Edits to a minibinder for the ribonuclease P protein component

The target was the ribonuclease P protein component from Planctomycetia.

Target sequence: MSSESEPRPPATFRPWEHLKSPKQFEAIYAAKRSASDGVLIVYAARNDLPHLRIGLSVSRRVGNAVKRNRIKRLFREAFRLSKSELPPGLDLILIPRAGKTLELEQIRASLVKLVSQLRRRVLRSETPS

Starting binder: QKELEITEELAREIIEEVNKDPKALEKIAEKLAKKYGDLEEFVGAQILIAAKELLKRKDTPEVRKLIKTAKEYLKEYFDGYYDEEDEQ

Co-folded model of the target and the binder:
Amino acid sequence: MSSESEPRPPATFRPWEHLKSPKQFEAIYAAKRSASDGVLIVYAARNDLPHLRIGLSVSRRVGNAVKRNRIKRLFREAFRLSKSELPPGLDLILIPRAGKTLELEQIRASLVKLVSQLRRRVLRSETPS
Amino acid sequence: QKELEITEELAREIIEEVNKDPKALEKIAEKLAKKYGDLEEFVGAQILIAAKELLKRKDTPEVRKLIKTAKEYLKEYFDGYYDEEDEQ
């Protein structure tokens, strides 16, 4: 038996980590805070939870159902694998940028970078000196 | 940098146009998104937020129609949040 697979924390996408309602999306957009790179756009708002909540916005304009489902799977996997590297306390909307074929590691790298940037900016706004 | 703000005056103009033709909302969102460099879904959300705030002061059928129209518009953009397979 391989012991190396037992000590790893589970890389799951838990139900409480989903944005589930239009009101949650509205609240994030009301905060008017975003960051982007060549891979994705992220909108963020503070939550008071010890974890993240994410939602995906992959519109019909990005492509057909097969393409959209692949992008959704990649983003869910990227979040699942990156959770331990991501700062908590934000509600996030993740929006893929159009263009070239996206790969998992590109999405993970952008996600970690952009969420960390947004976390720092959100904290500065909440506690003005 | 420009930042989109749906003032009360702009909200009333949007209410008037959408009450004449609900399809106008998509056109308004596209125009504002281009003007401010924003996503259309972000603009739609700002319109909805402004309409809900106006409803608190002026609860009229016209304001309620904009709210309904904006919610329907945003559902088309947020198709993905109802696609979570573990919800069902």

All structures and outcomes were computed, not measured, with each edit judged by comparing predicted interfaces.

The first mutant, F78->Y, was predicted to bind more tightly than the starting design. In the binder's fourth helix, F78 had rested against target F25. Tyrosine kept that aromatic contact and also reached target P22, so its added hydroxyl may have let the side chain cover more of this helical patch. Y78 was carried forward.

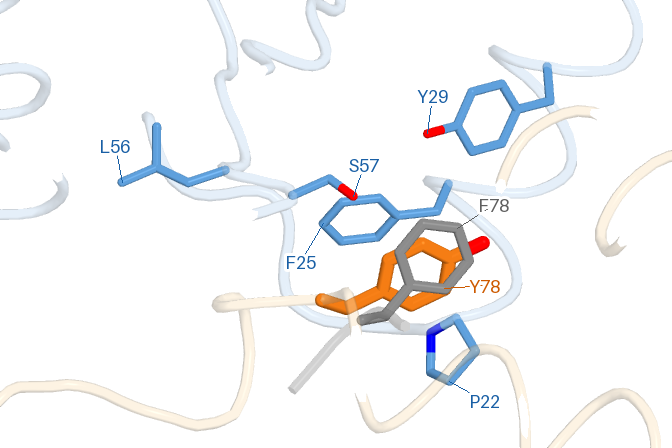
F78->Y near target P22, F25 and Y29, with the old side chain in gray, the new one in orange and target residues in blue. Throughout, dashed lines are the polar contacts of just the one model drawn; some don't hold up in repeat predictions, and the text doesn't count them.

With A45->V + Q46->S, the modelled interaction became much weaker, and the binder could not be placed reliably. Both positions lie in its third helix, where A45 had sat against target Y29 and Q46 had hydrogen-bonded to that residue's backbone. Branched valine may have crowded the ring, or serine may have been too short for the bond, but the two effects could not be separated. Both edits were dropped.

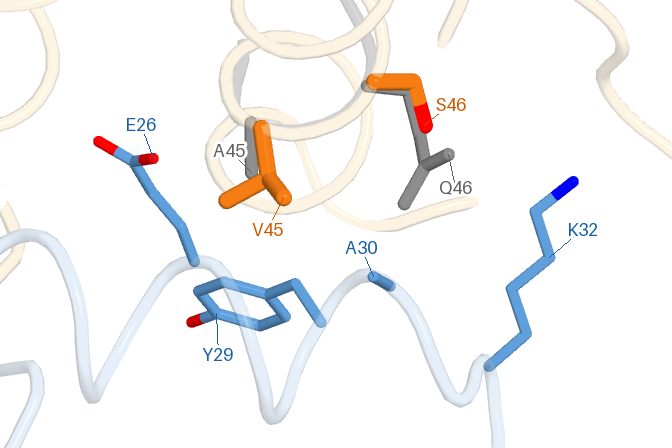
A45->V + Q46->S laid onto the earlier design's pose, with target E26, Y29, A30 and K32.

E41->L was predicted to bind far more weakly than the best design so far, and it left the binder's position uncertain. E41, in the third helix, had formed a hydrogen bond with S57 on a target strand. A leucine side chain cannot make such a bond and may have left the serine hydroxyl without a partner. E41 stayed.

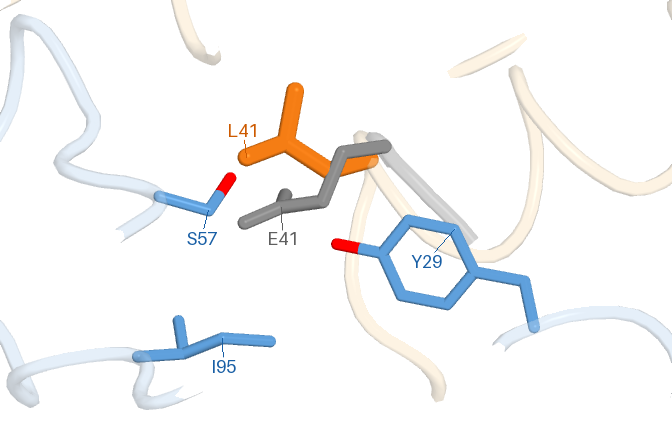
E41->L beside target Y29, S57 and I95.

Y77->Q, in the fourth helix, weakened the modelled interaction. Y77 had lain against target S59 and shared a backbone-to-backbone hydrogen bond with V58, whereas glutamine only grazed those loop residues. Binder E41 also lost its bond to target S57, though it gained a salt bridge with R61, and binder Y78 came against S57. The ring may have helped seat this part of the binder, and it was kept.

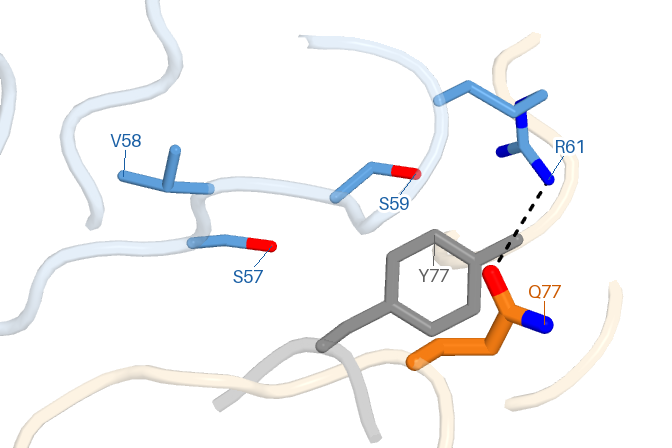
Y77->Q with target S57, V58, S59 and R61.

For L39->P, the prediction was tighter binding. In the loop leading into the binder's third helix, leucine had contacted I41 and I95 on the target's strands. Proline held both and added Y43, probably because its compact ring suited this hydrophobic surface, and it may also have stiffened the loop. Binder E40 and E41 gained contact with target R61 and I95 respectively, while binder E3 lost its salt bridge with target K32. P39 joined Y78 in the best design so far.

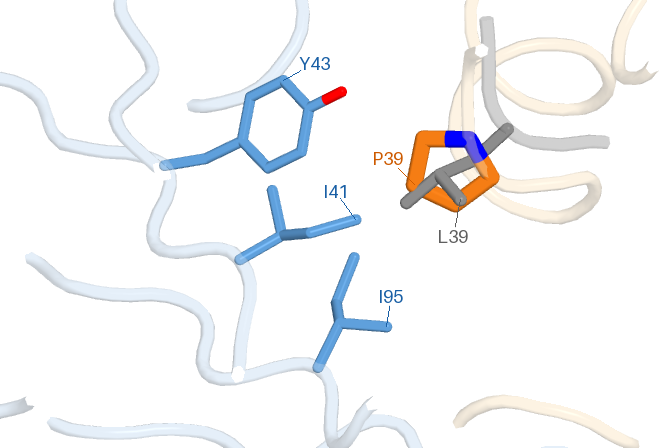
L39->P beside target I41, Y43 and I95.

E76->D left predicted binding about the same. This fourth-helix glutamate had both leaned on target R60 and formed a salt bridge with it. The shorter aspartate kept only the salt bridge, suggesting that the extra contact was worth little. The edit was not adopted.

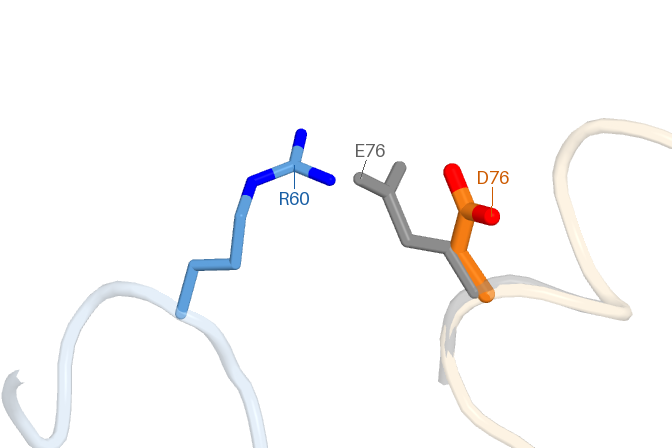
E76->D next to target R60.

The modelled interaction grew stronger with E40->N + E76->Q. Binder E40, in the third helix, and E76 had formed salt bridges with target R61 and R60 respectively, and the neutral amides hardly met those arginines. The binder settled differently, bringing its Y81 against target L19 and its Y82 against P22. These new tyrosine contacts may have outweighed the salt bridges, which often contribute little when exposed to water. Neither edit could be credited alone, and both were carried forward.

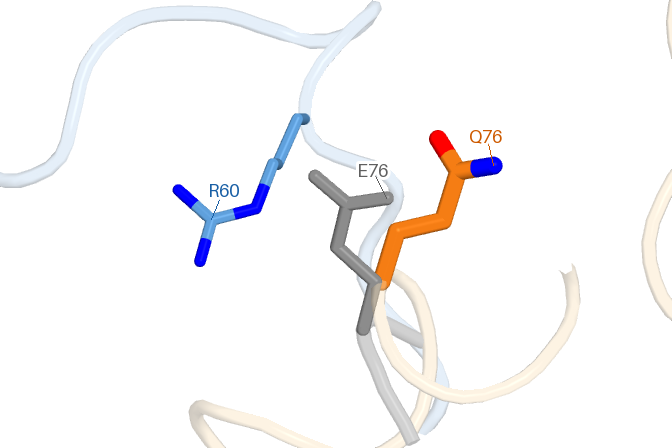
The E76->Q edit of this mutant, with target R60.

E3->D + E5->D made no real difference to the modelled interaction. Both glutamates, in the binder's N-terminal loop, had only brushed target K32. After shortening, D3 had no lasting contact and D5 remained at the fringe of the lysine, so there had apparently been little to lose. The glutamates were retained.

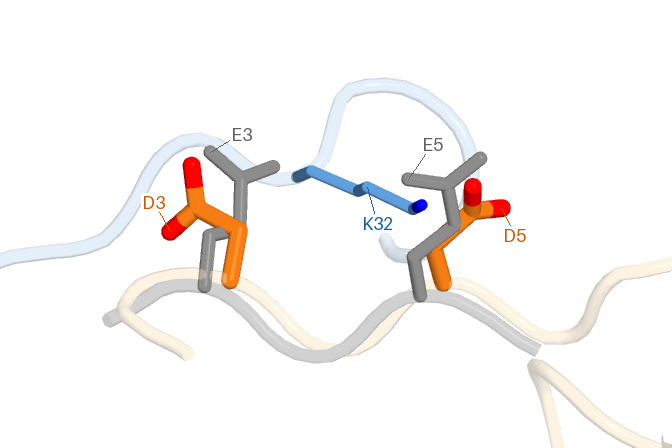
E3->D + E5->D near target K32.

The mutant P39->G + Y78->S was predicted to bind much more weakly. Glycine gave up the proline's contacts with target I41, Y43 and I95 in exchange for a backbone hydrogen bond to Y43. Serine lost the tyrosine's hold on target P22 and F25. Binder D38 gained a hydrogen bond to Y43 and E3 met target K32, but these apparently could not make up for stripping two hydrophobic patches. Each edit's share was unclear, and neither was kept.

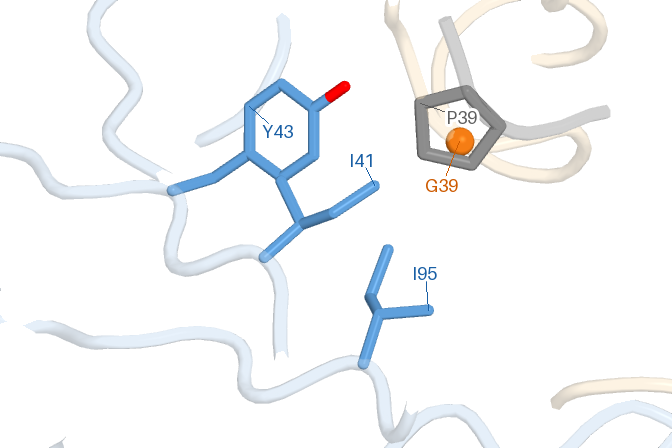
The P39->G edit of this mutant, with target I41, Y43 and I95.

Y78->D on its own gave a weaker modelled interaction. Aspartate made no consistent contact where tyrosine had covered target P22 and F25. The binder also moved, and its Y82 came away from P22. A short, charged side chain was probably a poor match for these nonpolar rings, and Y78 remained.

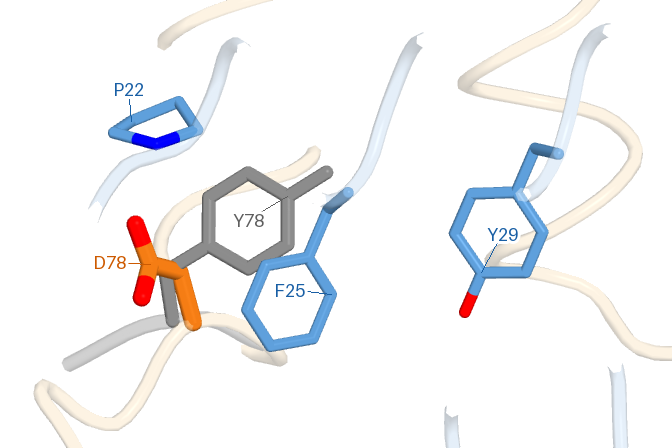
Y78->D with target P22, F25 and Y29.

Predicted binding was essentially unchanged by E41->Q. Glutamine preserved the hydrogen bond to target S57 and the contact with I95, although it fitted less closely against the serine and binder Y81 left target L19. Set beside the earlier leucine mutant, this suggested that position 41 needed a hydrogen-bonding group more than a negative charge. The best design so far kept E41.

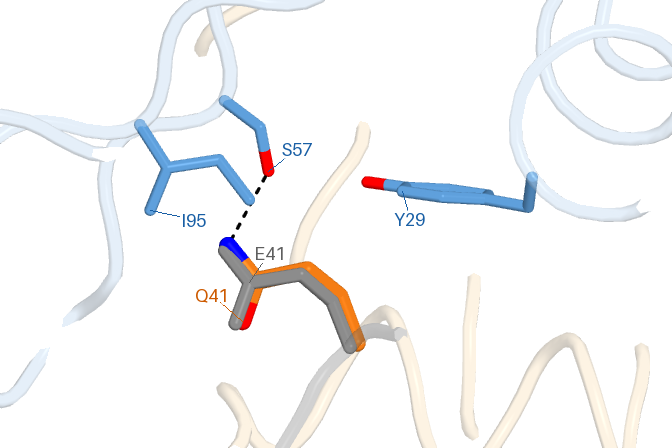
E41->Q beside target Y29, S57 and I95.

D38->A + F42->I made the modelled interaction far weaker, with no dependable placement of the binder. D38, in a loop, had been only marginally in contact with target Y43, while F42, in the third helix, had nestled among target Y29, K32 and Y43. Losing that broad ring to a branched isoleucine seemed the likelier cause, although a role for D38 in shaping the loop could not be excluded. The pair was discarded.

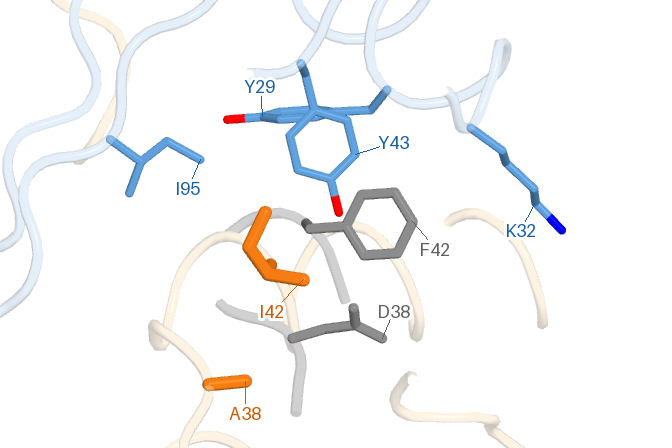
D38->A + F42->I with target Y29, K32, Y43 and I95.

With F42->Y + Y82->F, the binder was predicted to bind about as tightly as before. Y42 still met target Y29 and Y43 but not K32, and F82, in the fourth helix, lacked the tyrosine's contact with target P22. As the binder repositioned, its L4 lost a backbone hydrogen bond to K32 and its Y81 parted from target L19. The contacts did not explain why these losses cost so little, though keeping a ring at 42 may have mattered. Neither edit was taken up.

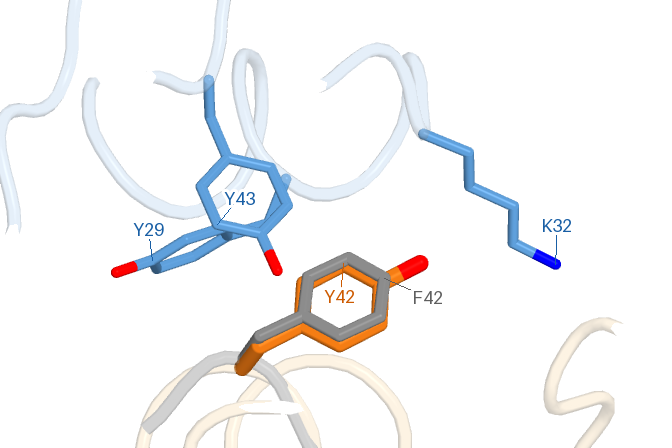
The F42->Y edit of this mutant, with target Y29, K32 and Y43.

L25->I had no appreciable effect on predicted binding. Position 25 lies in the binder's second helix, and neither isomer made persistent contact with the target, which fitted the unchanged result. L25 was left in place.

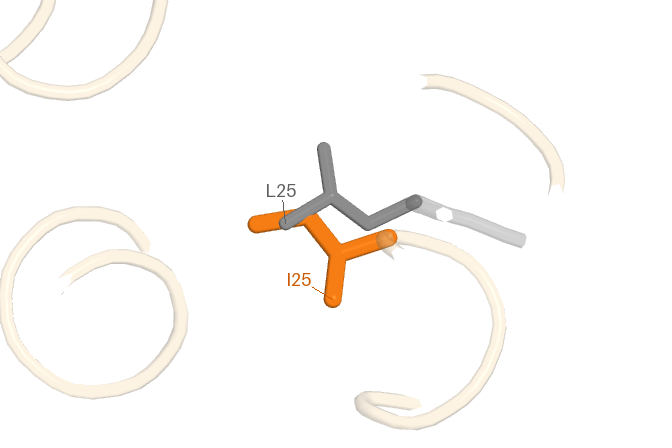
L25->I, with no target residue close enough to be drawn.

The modelled interaction held roughly level with Y77->N. The tyrosine's contact with target S59 gave way to a hydrogen bond between the backbones of N77 and target R60, and the binder took up a different position. Its Y78 moved from target P22 and F25 to S59, and its Y81 left L19. Meanwhile binder D79 formed a backbone bond with target V58, and E3 met K32. These new contacts may have offset the losses, so the ring at 77 was not indispensable, despite the weaker prediction for glutamine in an earlier design. Y77 was nevertheless retained.

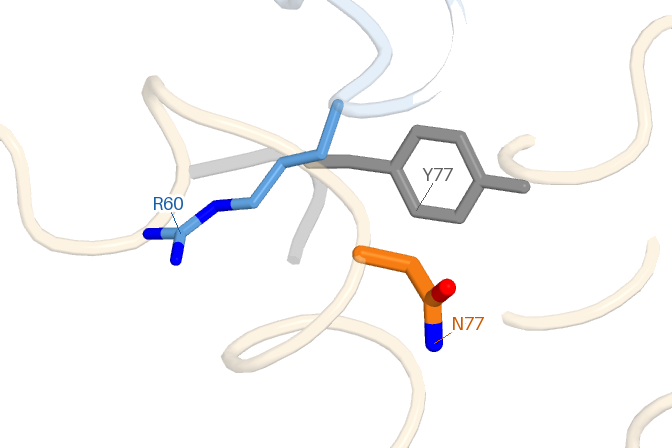
Y77->N near target R60, with the old binder laid onto the new pose.

Y78->F, which undid the first edit, was predicted to bind more weakly. Phenylalanine still lay against target F25 but no longer reached P22. The same contact had now tracked the outcome in both directions and in two different designs, supporting the idea that tyrosine helped by spanning both residues. Y78 stayed.

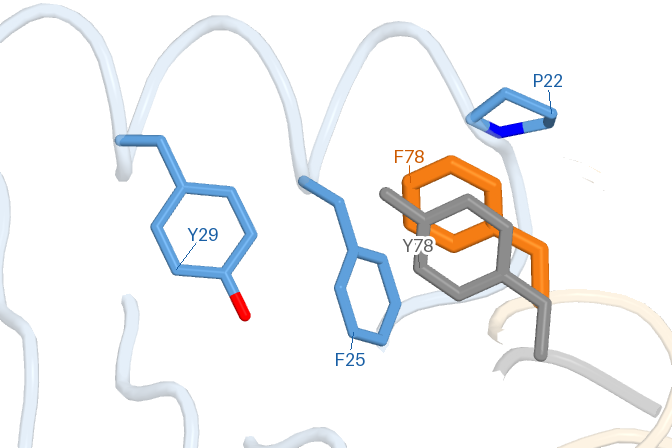
Y78->F with target P22, F25 and Y29.

After E87->D, the modelled interaction was much as it had been. This position in the binder's C-terminal tail had no stable contact with the target with either acid, so side-chain length was unlikely to matter. The edit was set aside.

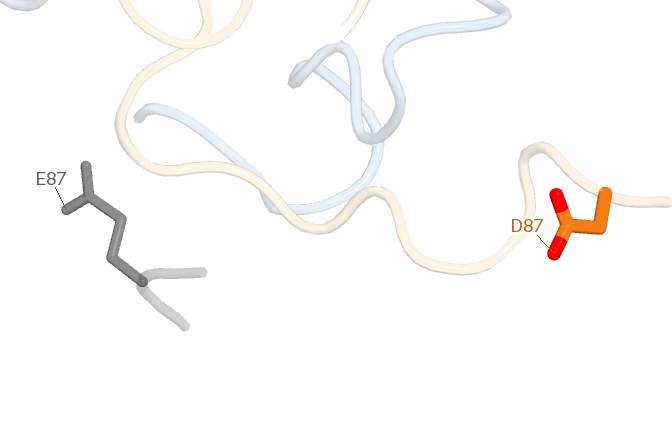
E87->D, with the old binder laid onto the new pose and no target residue close enough to be drawn.

L48->N was predicted to bind far more weakly. In the third helix, leucine had rested against target E26, and asparagine formed a hydrogen bond with that residue instead. The binder shifted, and its Y81 lost contact with target G55. The new bond probably did not repay the lost nonpolar contact, and asparagine, which is less favorable in helices, may also have unsettled this one. L48 was kept.

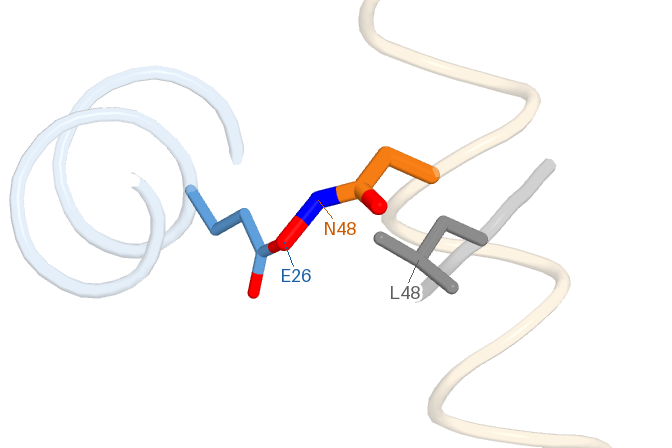
L48->N beside target E26.

The best design overall carried L39->P + E40->N + E76->Q + F78->Y. It had a confidently modelled interface and was predicted to bind far more tightly than the starting binder.

Final binder: QKELEITEELAREIIEEVNKDPKALEKIAEKLAKKYGDPNEFVGAQILIAAKELLKRKDTPEVRKLIKTAKEYLKQYYDGYYDEEDEQ

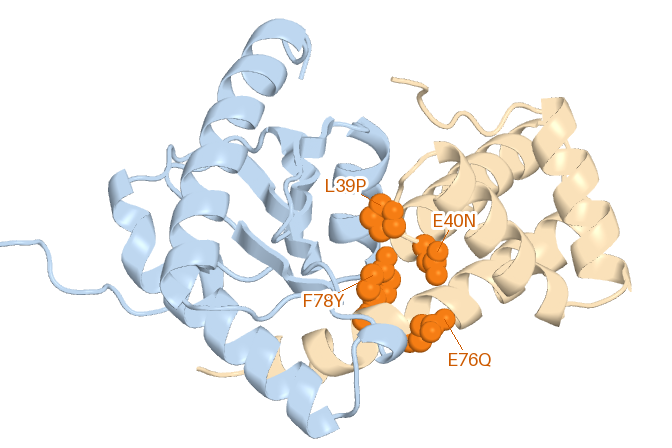
The whole final complex, with the target in pale blue, the binder in pale orange and the side chains that differ from the start as orange spheres.

For this target, the predictions favored a binder that covered its nonpolar surfaces and supplied a few well-placed polar groups. On the target's strands, that meant proline at binder position 39 against I41, Y43 and I95, and a hydrogen-bonding glutamate or glutamine at 41 for S57. Around target Y29, they favored an aromatic ring at 42 and keeping the small A45 together with Q46, which bonded to the target backbone. Nonpolar L48 suited target E26, while binder I49 against A30 and K52 paired with E26 were present in both the starting and final designs but never tested. In the fourth helix, tyrosine was preferred at 78 to span target P22 and F25, supported by binder Y81 on L19, F25 and G55, and by the more dispensable Y77 on S59 and Y82 on P22.

The predictions argued against leucine at 41, asparagine at 48, glutamine at 77, and aspartate or phenylalanine at 78, as well as the pairs V45 with S46, G39 with S78, and A38 with I42. Salt bridges to target R60 and R61 were not needed, since neutral amides at 40 and 76 together gave tighter predicted binding, and conservative edits in the binder's tails or second helix offered no gain.